An exposed tyrosine, set among strands rich in leucine and threonine and flanked by glutamates, distinguished the site studied on the F0F1 ATP synthase subunit epsilon from Bdellovibrionales. Variants of a 65-residue helical minibinder were each compared with the reference, the best design up to that point. All structures and outcomes were computed predictions, and none was tested experimentally.

The target sequence was: MQLSLISPDKLVFNNKAVSSIAVVSTEGCLQVLKGHAPLLTTLGKGALKFYDINKKAFSSYFVEGGYLEVSPQGNVLILAETLKD

The starting binder was: MSPEEKAEKRYLDELEMIAGAQGRAEALVENKHPPSARERVMKLIADMMALLYKKAEEKYKKELQ

Predicted starting complex, target first:
């Protein structure tokens, strides 16, 4: 599963290999794993956490607003309106 | 296909993906935000998409070198 994370001022990373993603949507907490159905939703205020396969470690950001899309191929795009480490 | 034609197809496919994602995000904004906030959020989306377009172009140019 690949994750791309973009903020208005930078492309944080593109197509990073991840095994899990946890984020806060406007409709509640959301976890994306391999095989997740296609999805388009807005993001609320909260932590973005993901497991980086290559680093074998979790990473975390704080997101305030944004958009998340799970493609039919299972790739995930996050557009963060505000992003903090 | 030639290596150049493969690189161009990957680039054009990526552009189509970015354009599709932008359109879907903009449609969501129209449904979720009041008119007074839509212009600001649309600009934020456009700025973020520009970063993806720039990265796609850089990747394409590097593959041709």
């Amino acid at each position: 599963m690949q994750l791309s994370l973009i903020s208005p001022d930078k492309l944080v990373f593109n197509n990073k290999a991840v095994s899990s993603i946890a984020v806060v949507s406007t409709e509640g907490c959301l976890q994306v794993l391999k095989g997740h159905a296609p999805l388009l939703t807005t993001l609320g205020k909260g932590a973005l956490k993901f497991y980086d396969i290559n680093k074998k470690a979790f990473s975390s950001y704080f997101v305030e607003g944004g958009y998340l899309e799970v493609s039919p191929q299972g790739n995930v795009l996050i557009l963060a309106e505000t992003l903090k480490d | 296909m030639s290596p150049e034609e493969k690189a161009e197809k990957r680039y054009l496919d990526e552009l189509e993906m970015i354009a599709g994602a932008q359109g879907r995000a903009e449609a969501l904004v129209e449904n979720k935000h009041p008119p007074s906030a839509r212009e600001r959020v649309m600009k934020l989306i456009a700025d973020m998409m520009a970063l993806l377009y720039k990265k796609a172009e850089e990747k394409y140019k590097k593959e041709l070198q």

The first variant, p.Leu44Met + p.Lys55Gln, altered the binder's second helix, where Leu44 lay against target Pro8 and Glu81, and Lys55 against target Leu11. It was favored by the calculation and became the reference. Met44 kept the same partners, Gln55 added a hydrogen bond to target Asn14, and binder Lys32 gained contact with target Thr42. The new bond may have helped, although the two replacements were not separated.

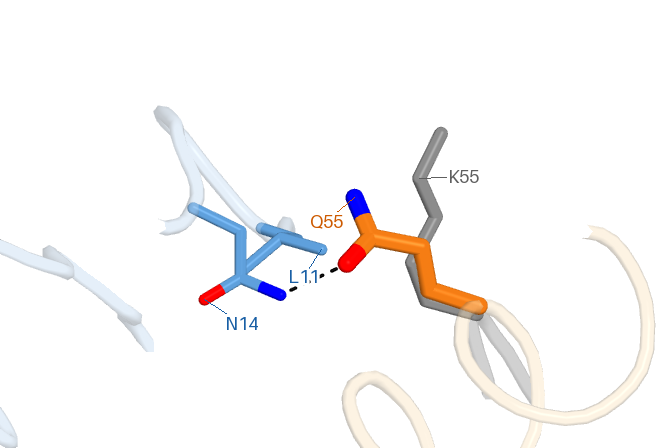
Replacement p.Lys55Gln beside target Leu11 and Asn14, with the old side chain in gray, the new in orange and target residues in blue. The close-ups each come from a single predicted structure, whose polar contacts are dashed; the text goes by what most predictions agree on, which may be fewer bonds.

In the same helix, p.Asp47Lys replaced an aspartate that only grazed target Pro8. Predicted binding was stronger, and the replacement was carried forward. Lys47 rested against the proline, suggesting that its longer aliphatic stem covered the ring better than a short carboxylate could.

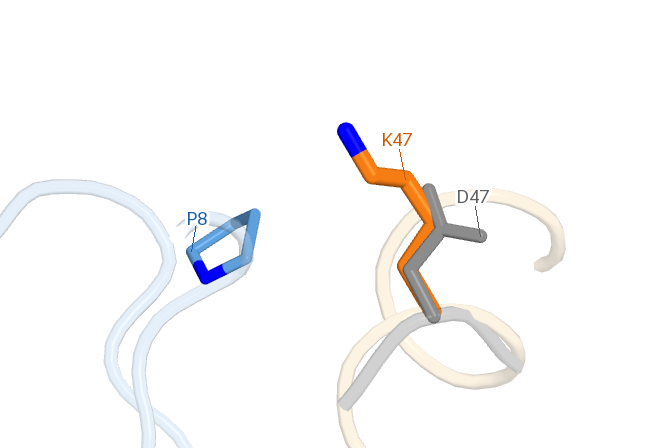
Replacement p.Asp47Lys beside target Pro8.

Variant p.His33Tyr changed a binder loop residue in marginal contact with target Glu81. It was superior by the score and became the new reference. Tyr33 formed a hydrogen bond to Glu81, and binder Arg40 gained a salt bridge to the same glutamate. The longer reach of tyrosine probably brought a donor within range of the carboxylate.

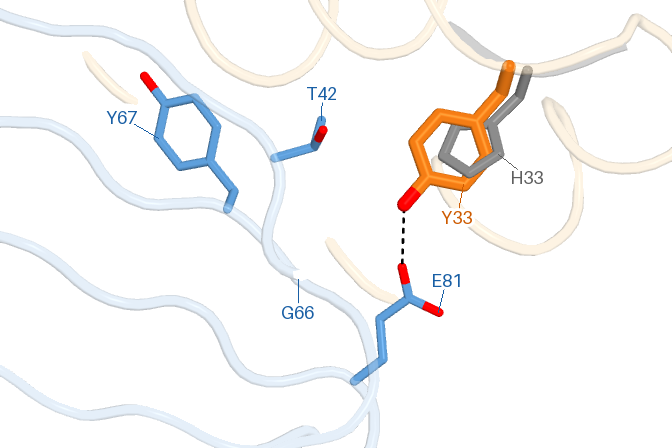
Replacement p.His33Tyr with target Thr42, Gly66, Tyr67 and Glu81.

Both helices were altered in p.Ala21Leu + p.Leu52Tyr. Binder Ala21 had lightly touched target Tyr67, Glu69 and Leu77, while Leu52 had rested on target Ile6. The variant was predicted to bind far worse and could not be placed reliably on the target. Either enlarged side chain might have crowded the interface.

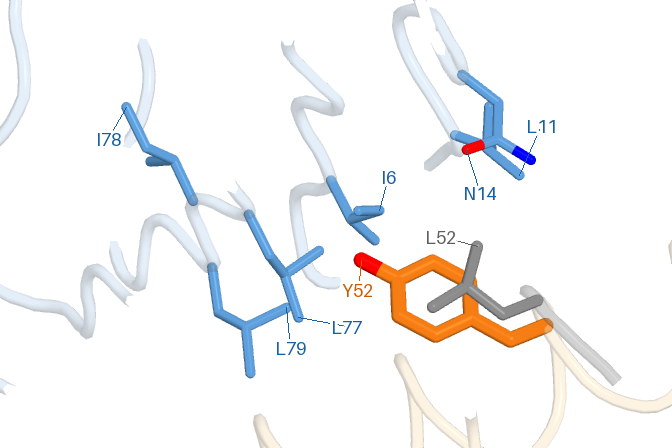
Replacement p.Leu52Tyr, overlaid on the reference pose, near target Ile6, Leu11, Leu77 and Leu79.

In the first helix, p.Arg24Met replaced an arginine that lay along target Leu40 and formed a salt bridge with target Glu69. The calculation strongly disfavored it, and no dependable binding mode emerged. Methionine offers a long nonpolar chain but no charge, which pointed to the lost ion pair as a likely cause.

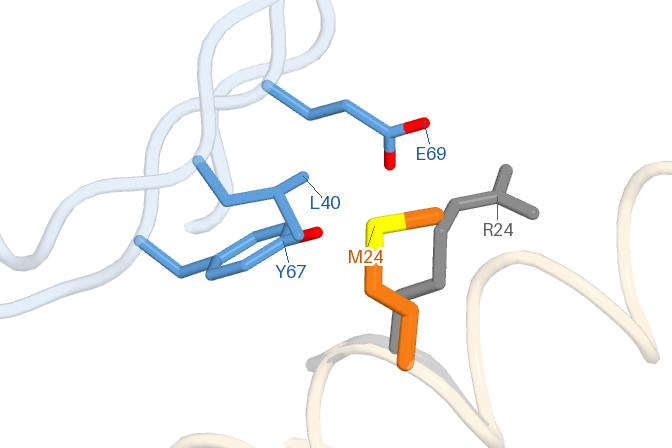
Replacement p.Arg24Met, overlaid on the reference pose, with target Leu40, Tyr67 and Glu69.

Variant p.Ala21Leu changed only the binder alanine bordering target Tyr67, Glu69 and Leu77. It was far inferior by the score. Leu21 made contact with Tyr67 and Leu77, but binder Leu51 lost its contact with target Leu11, as though the added bulk had shifted the helices. This replacement was thus sufficient for a large penalty, leaving the effect of p.Leu52Tyr in the earlier pair unresolved.

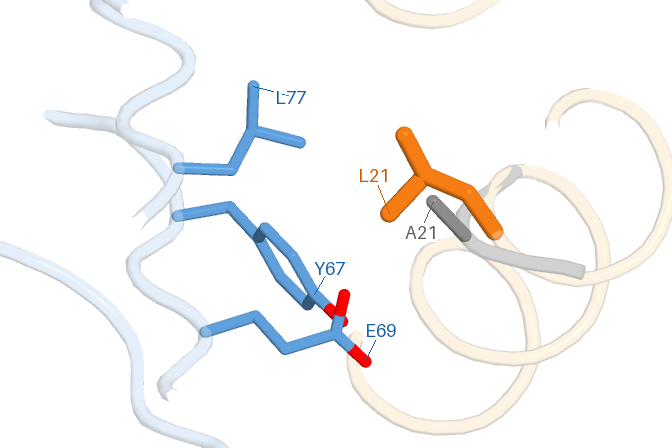
Replacement p.Ala21Leu among target Tyr67, Glu69 and Leu77.

The pair p.Lys32Asn + p.Met48Gly replaced a lysine that bridged to target Glu27 and touched Thr42, and a methionine seated among target Ile6, Ser7, Pro8 and Leu79. Predicted binding was much weaker, and the arrangement of the complex was uncertain. The lost charge, the vacated hydrophobic space and the poor helix propensity of glycine could each have contributed.

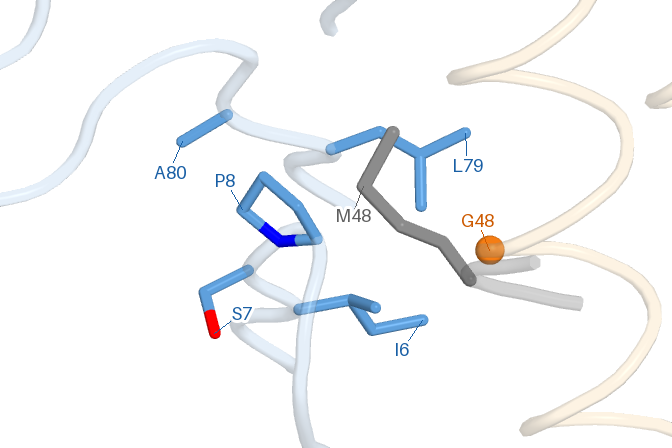
Replacement p.Met48Gly with target Ile6, Ser7, Pro8 and Leu79.

In p.Leu51Ser, serine took the place of a second-helix leucine lying across target Lys10 and Leu11. The variant was strongly disfavored by the calculation, which gave it no trustworthy orientation. A small polar side chain presumably could not cover the target leucine and the aliphatic part of the lysine.

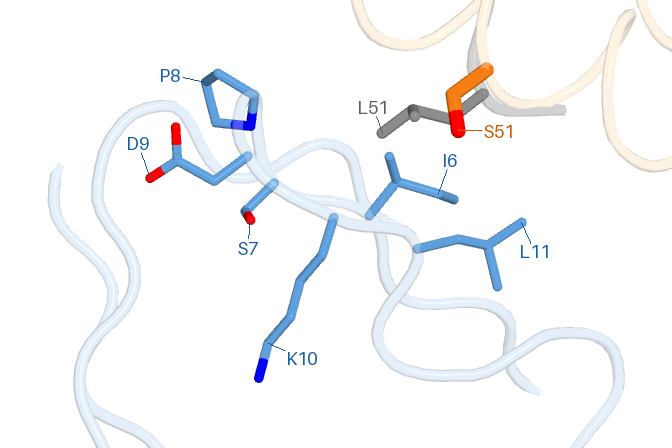
Replacement p.Leu51Ser, superimposed on the reference pose, along target Ile6 to Leu11.

Variant p.Ala25Asp + p.Leu51Ile changed that leucine again, together with a first-helix alanine set against target Tyr67. It was predicted to bind much worse, and its contacts could not be assigned. Burying a carboxylate against an aromatic ring is usually costly, although the branching of isoleucine might also have disturbed the fit.

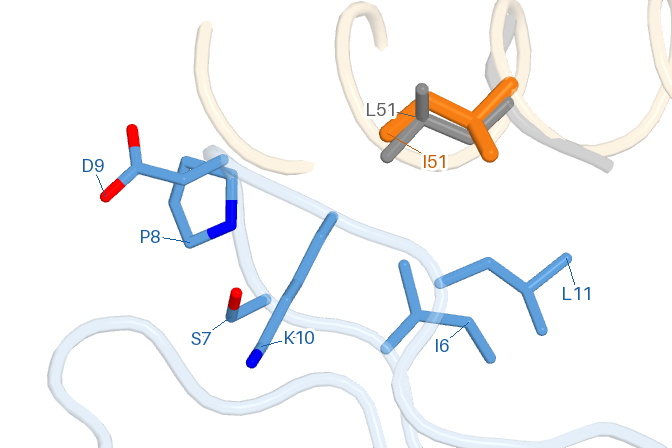
Replacement p.Leu51Ile, superimposed on the reference pose, along target Ile6 to Leu11.

The combination p.Met44Val + p.Leu51Met involved the binder methionine beside target Pro8 and Glu81 and the leucine over target Lys10 and Leu11. By the score it was markedly inferior, with no well-defined complex. Valine may have been too short to reach the proline and is less suited to a helix, but its effect could not be distinguished from that of Met51.

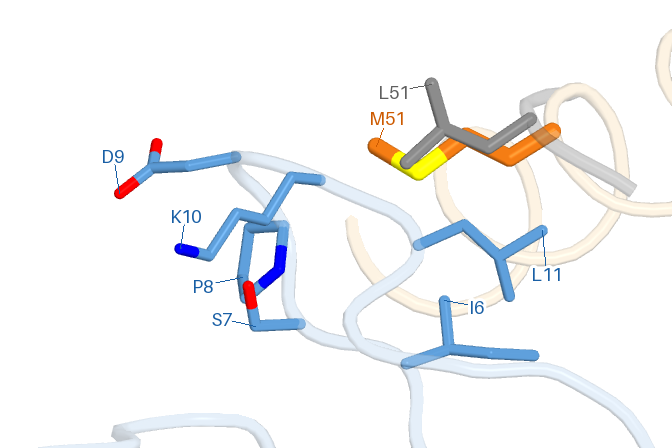
Replacement p.Leu51Met beside the target segment from Ile6 to Leu11.

Variant p.Met49Trp placed tryptophan in the second helix where methionine had contacted target Leu79. Predicted binding became far weaker, and the binder had no reliable placement. Hydrophobicity alone appeared insufficient here, perhaps because a rigid indole could not fit the space occupied by a flexible chain.

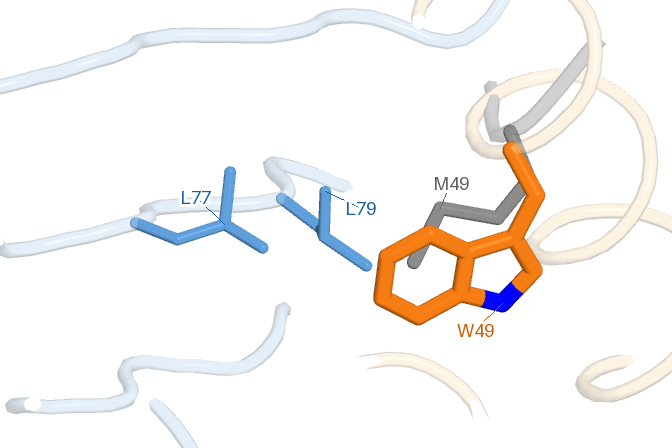
Replacement p.Met49Trp near target Leu77 and Leu79.

With p.Met49Lys, the same partner of target Leu79 became lysine. This too was heavily disfavored by the calculation and yielded no credible geometry. Lysine resembles methionine in shape but would bring a charge to target Leu77 and Leu79. Together, the two variants suggested a need for a side chain both slender and nonpolar.

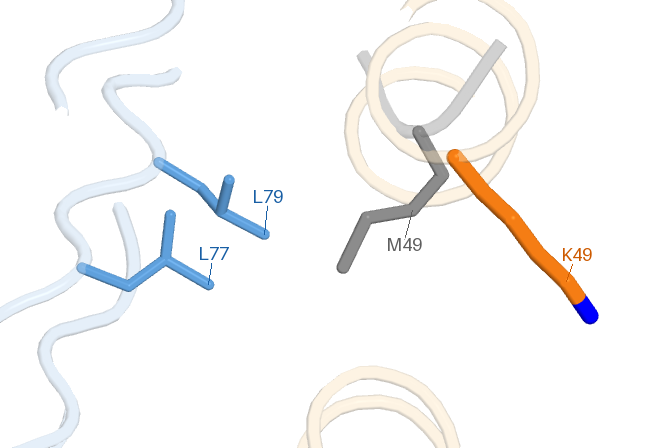
Replacement p.Met49Lys, overlaid on the reference pose, near target Leu77 and Leu79.

At the adjacent position, p.Met48Gln replaced the methionine nestled against target Ile6, Ser7, Pro8 and Leu79. The variant was predicted to bind far worse, and its pose remained unresolved. Because glutamine is similar in length, the penalty probably arose from placing a polar amide in a largely nonpolar environment.

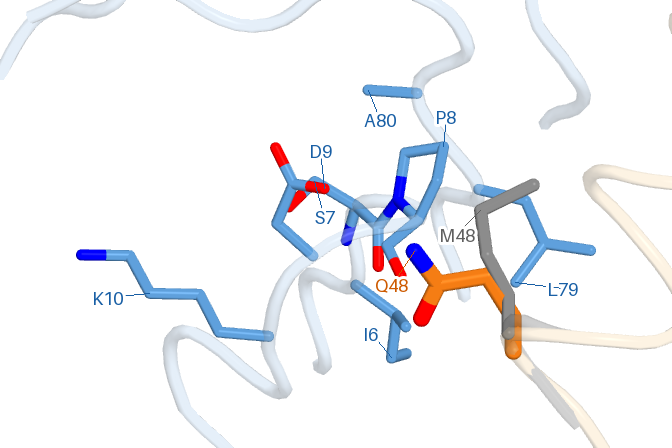
Replacement p.Met48Gln, overlaid on the reference pose, with target Ile6, Ser7, Pro8 and Leu79.

Variant p.Met44Leu + p.Leu51Ile restored the starting residue beside target Pro8 and Glu81 and changed the branching of the residue over target Lys10 and Leu11. It was inferior by the score. Both positions kept their partners and binder Met48 gained contact with target Ala80, but Gln55 no longer packed against target Asn14. These small shifts did not clearly explain the result. The milder penalty did, however, hint that Asp25 had contributed to the larger one seen when it accompanied Ile51.

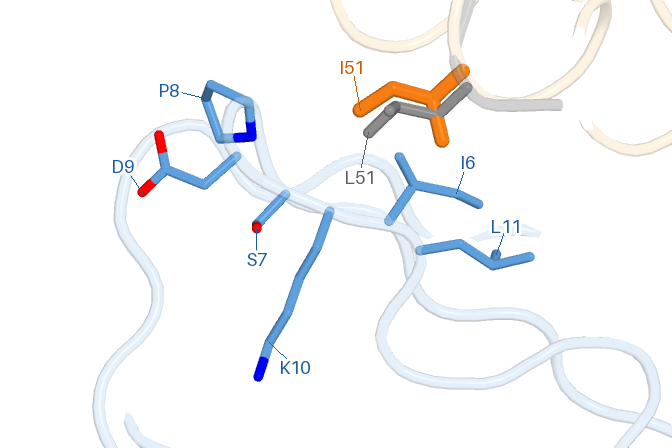
Replacement p.Leu51Ile beside target residues Ile6 through Leu11.

In p.Leu51Phe, an aromatic ring replaced the leucine covering target Lys10 and Leu11. Predicted binding was essentially unchanged, and the reference was retained. Phe51 preserved both contacts and also reached target Asp9. The position seemed to have room for a larger hydrophobic group, although the extra contact brought no evident benefit.

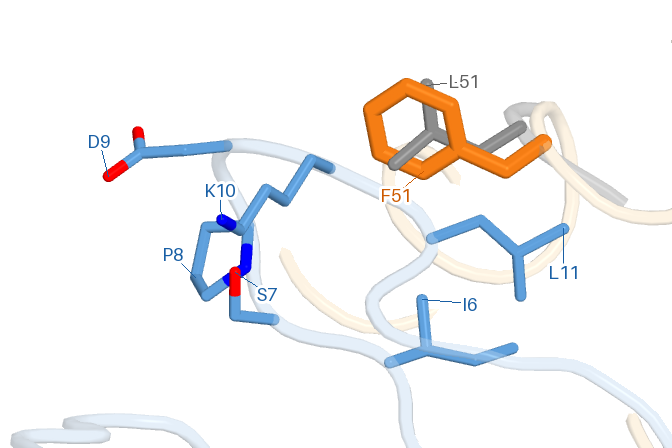
Replacement p.Leu51Phe with target residues including Asp9, Lys10 and Leu11.

Early in the second helix, p.Arg40Met replaced the arginine paired with target Glu81. The calculation disfavored it by a wide margin and could not position the binder with confidence. Methionine cannot form a salt bridge, so the ion pair that had appeared alongside binder Tyr33 was probably an important anchor.

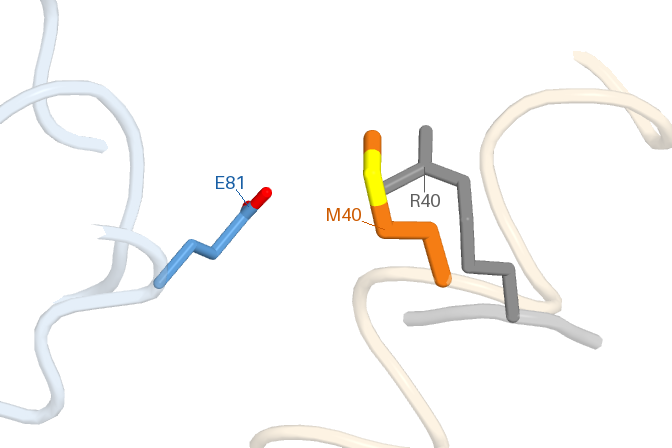
Replacement p.Arg40Met, superimposed on the reference pose, beside target Glu81.

Variant p.Arg24Lys exchanged one basic residue for another opposite target Leu40 and Glu69. It was far inferior by the score and lacked a convincing binding mode. Positive charge alone therefore seemed inadequate. Taken with the methionine variant, this suggested that Glu69 called for the reach and multiple hydrogen-bond donors of arginine.

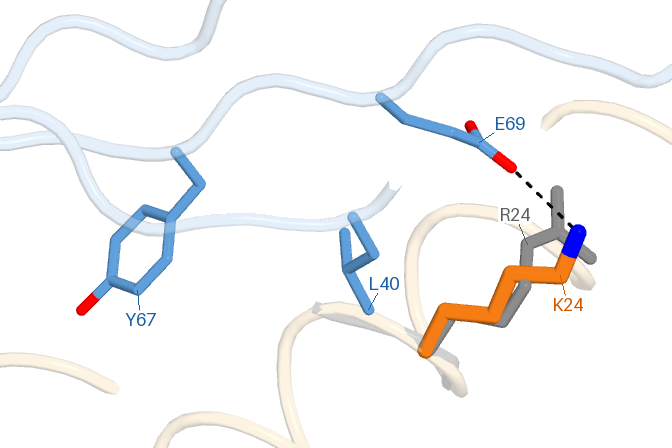
Replacement p.Arg24Lys with target Leu40, Tyr67 and Glu69.

Two first-helix residues changed in p.Glu14Gln + p.Leu28Glu. Binder Glu14 had only brushed target Asn14, whereas Leu28 had sat against target Leu40, Thr41, Thr42 and Tyr67. Predicted binding was weaker. Gln14 made no persistent target contact, and Glu28 kept its neighbors except Thr42, which binder Tyr33 now touched. A carboxylate beside the target leucine and tyrosine was the more plausible cause, though neither replacement was examined alone.

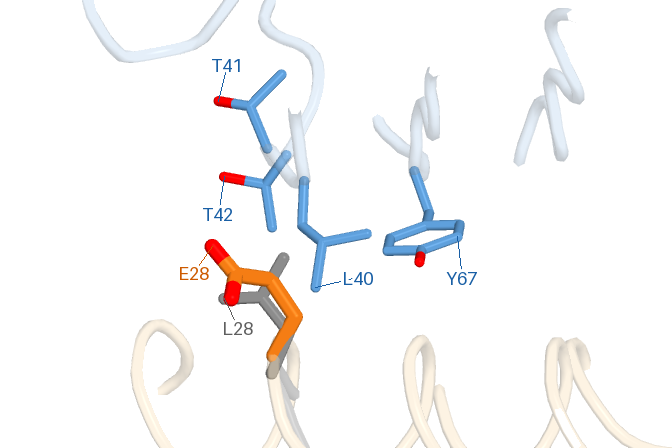
Replacement p.Leu28Glu among target Leu40, Thr41, Thr42 and Tyr67.

Variant p.Ile45Thr altered a second-helix isoleucine that contacted target Leu79 in the reference. It was predicted to bind much worse. Thr45 formed a hydrogen bond to target Tyr67, but the Leu79 contact disappeared. In the first helix, Arg24 also lost its contact with target Leu40, Leu28 its contact with target Thr41, and Lys32 its salt bridge with target Glu27. The new bond apparently could not compensate for nonpolar bulk that had helped to seat both helices.

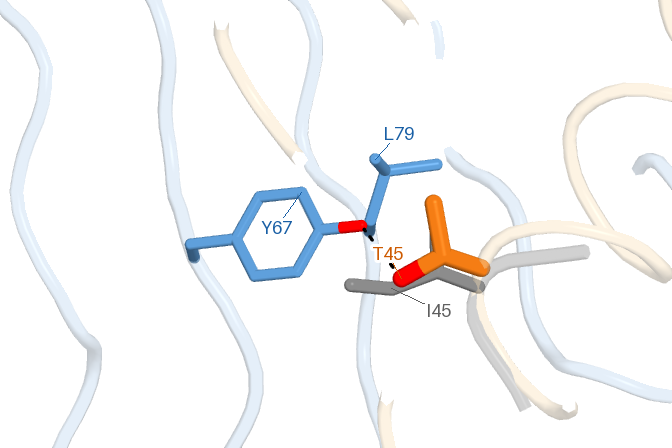
Replacement p.Ile45Thr near target Tyr67 and Leu79.

The best design overall was therefore p.His33Tyr + p.Leu44Met + p.Asp47Lys + p.Lys55Gln. It was far superior to the starting binder by the score, and its interface was predicted with moderate confidence.

Its sequence was: MSPEEKAEKRYLDELEMIAGAQGRAEALVENKYPPSARERVMKMIAKMMALLYKQAEEKYKKELQ

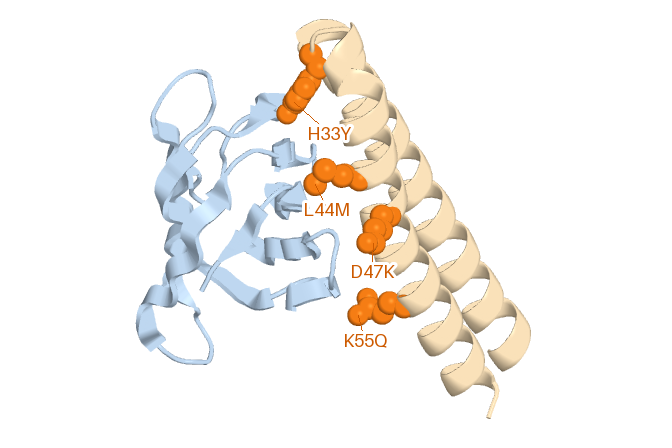
The whole final complex, with the target in pale blue, the binder in pale orange and side chains differing from the start as orange spheres.

Against this target, the predictions favored a closely fitted nonpolar center. Binder Met48 and Leu52 covered the region around target Ile6, Ile45 and Met49 met target Leu79, and Ala25 and Leu28 lay against target Tyr67. Leucine and phenylalanine served about equally at binder position 51, over target Lys10 and Leu11, while position 21 favored alanine over the bulkier leucine.

Around this center, the predictions favored polar side chains with sufficient reach: binder Arg24 for target Glu69, Tyr33 and Arg40 for target Glu81, and Lys47 alongside target Pro8. Met44, also on that proline, and Gln55, bonded to target Asn14, were supported only as a pair, and the contribution of the bridge from Lys32 to target Glu27 was never isolated. The calculations argued against polar or charged residues in the center, added bulk at binder positions 21 and 49, and loss of either anchoring arginine, even to lysine at position 24. A new contact gave no predicted advantage when established ones were lost with it.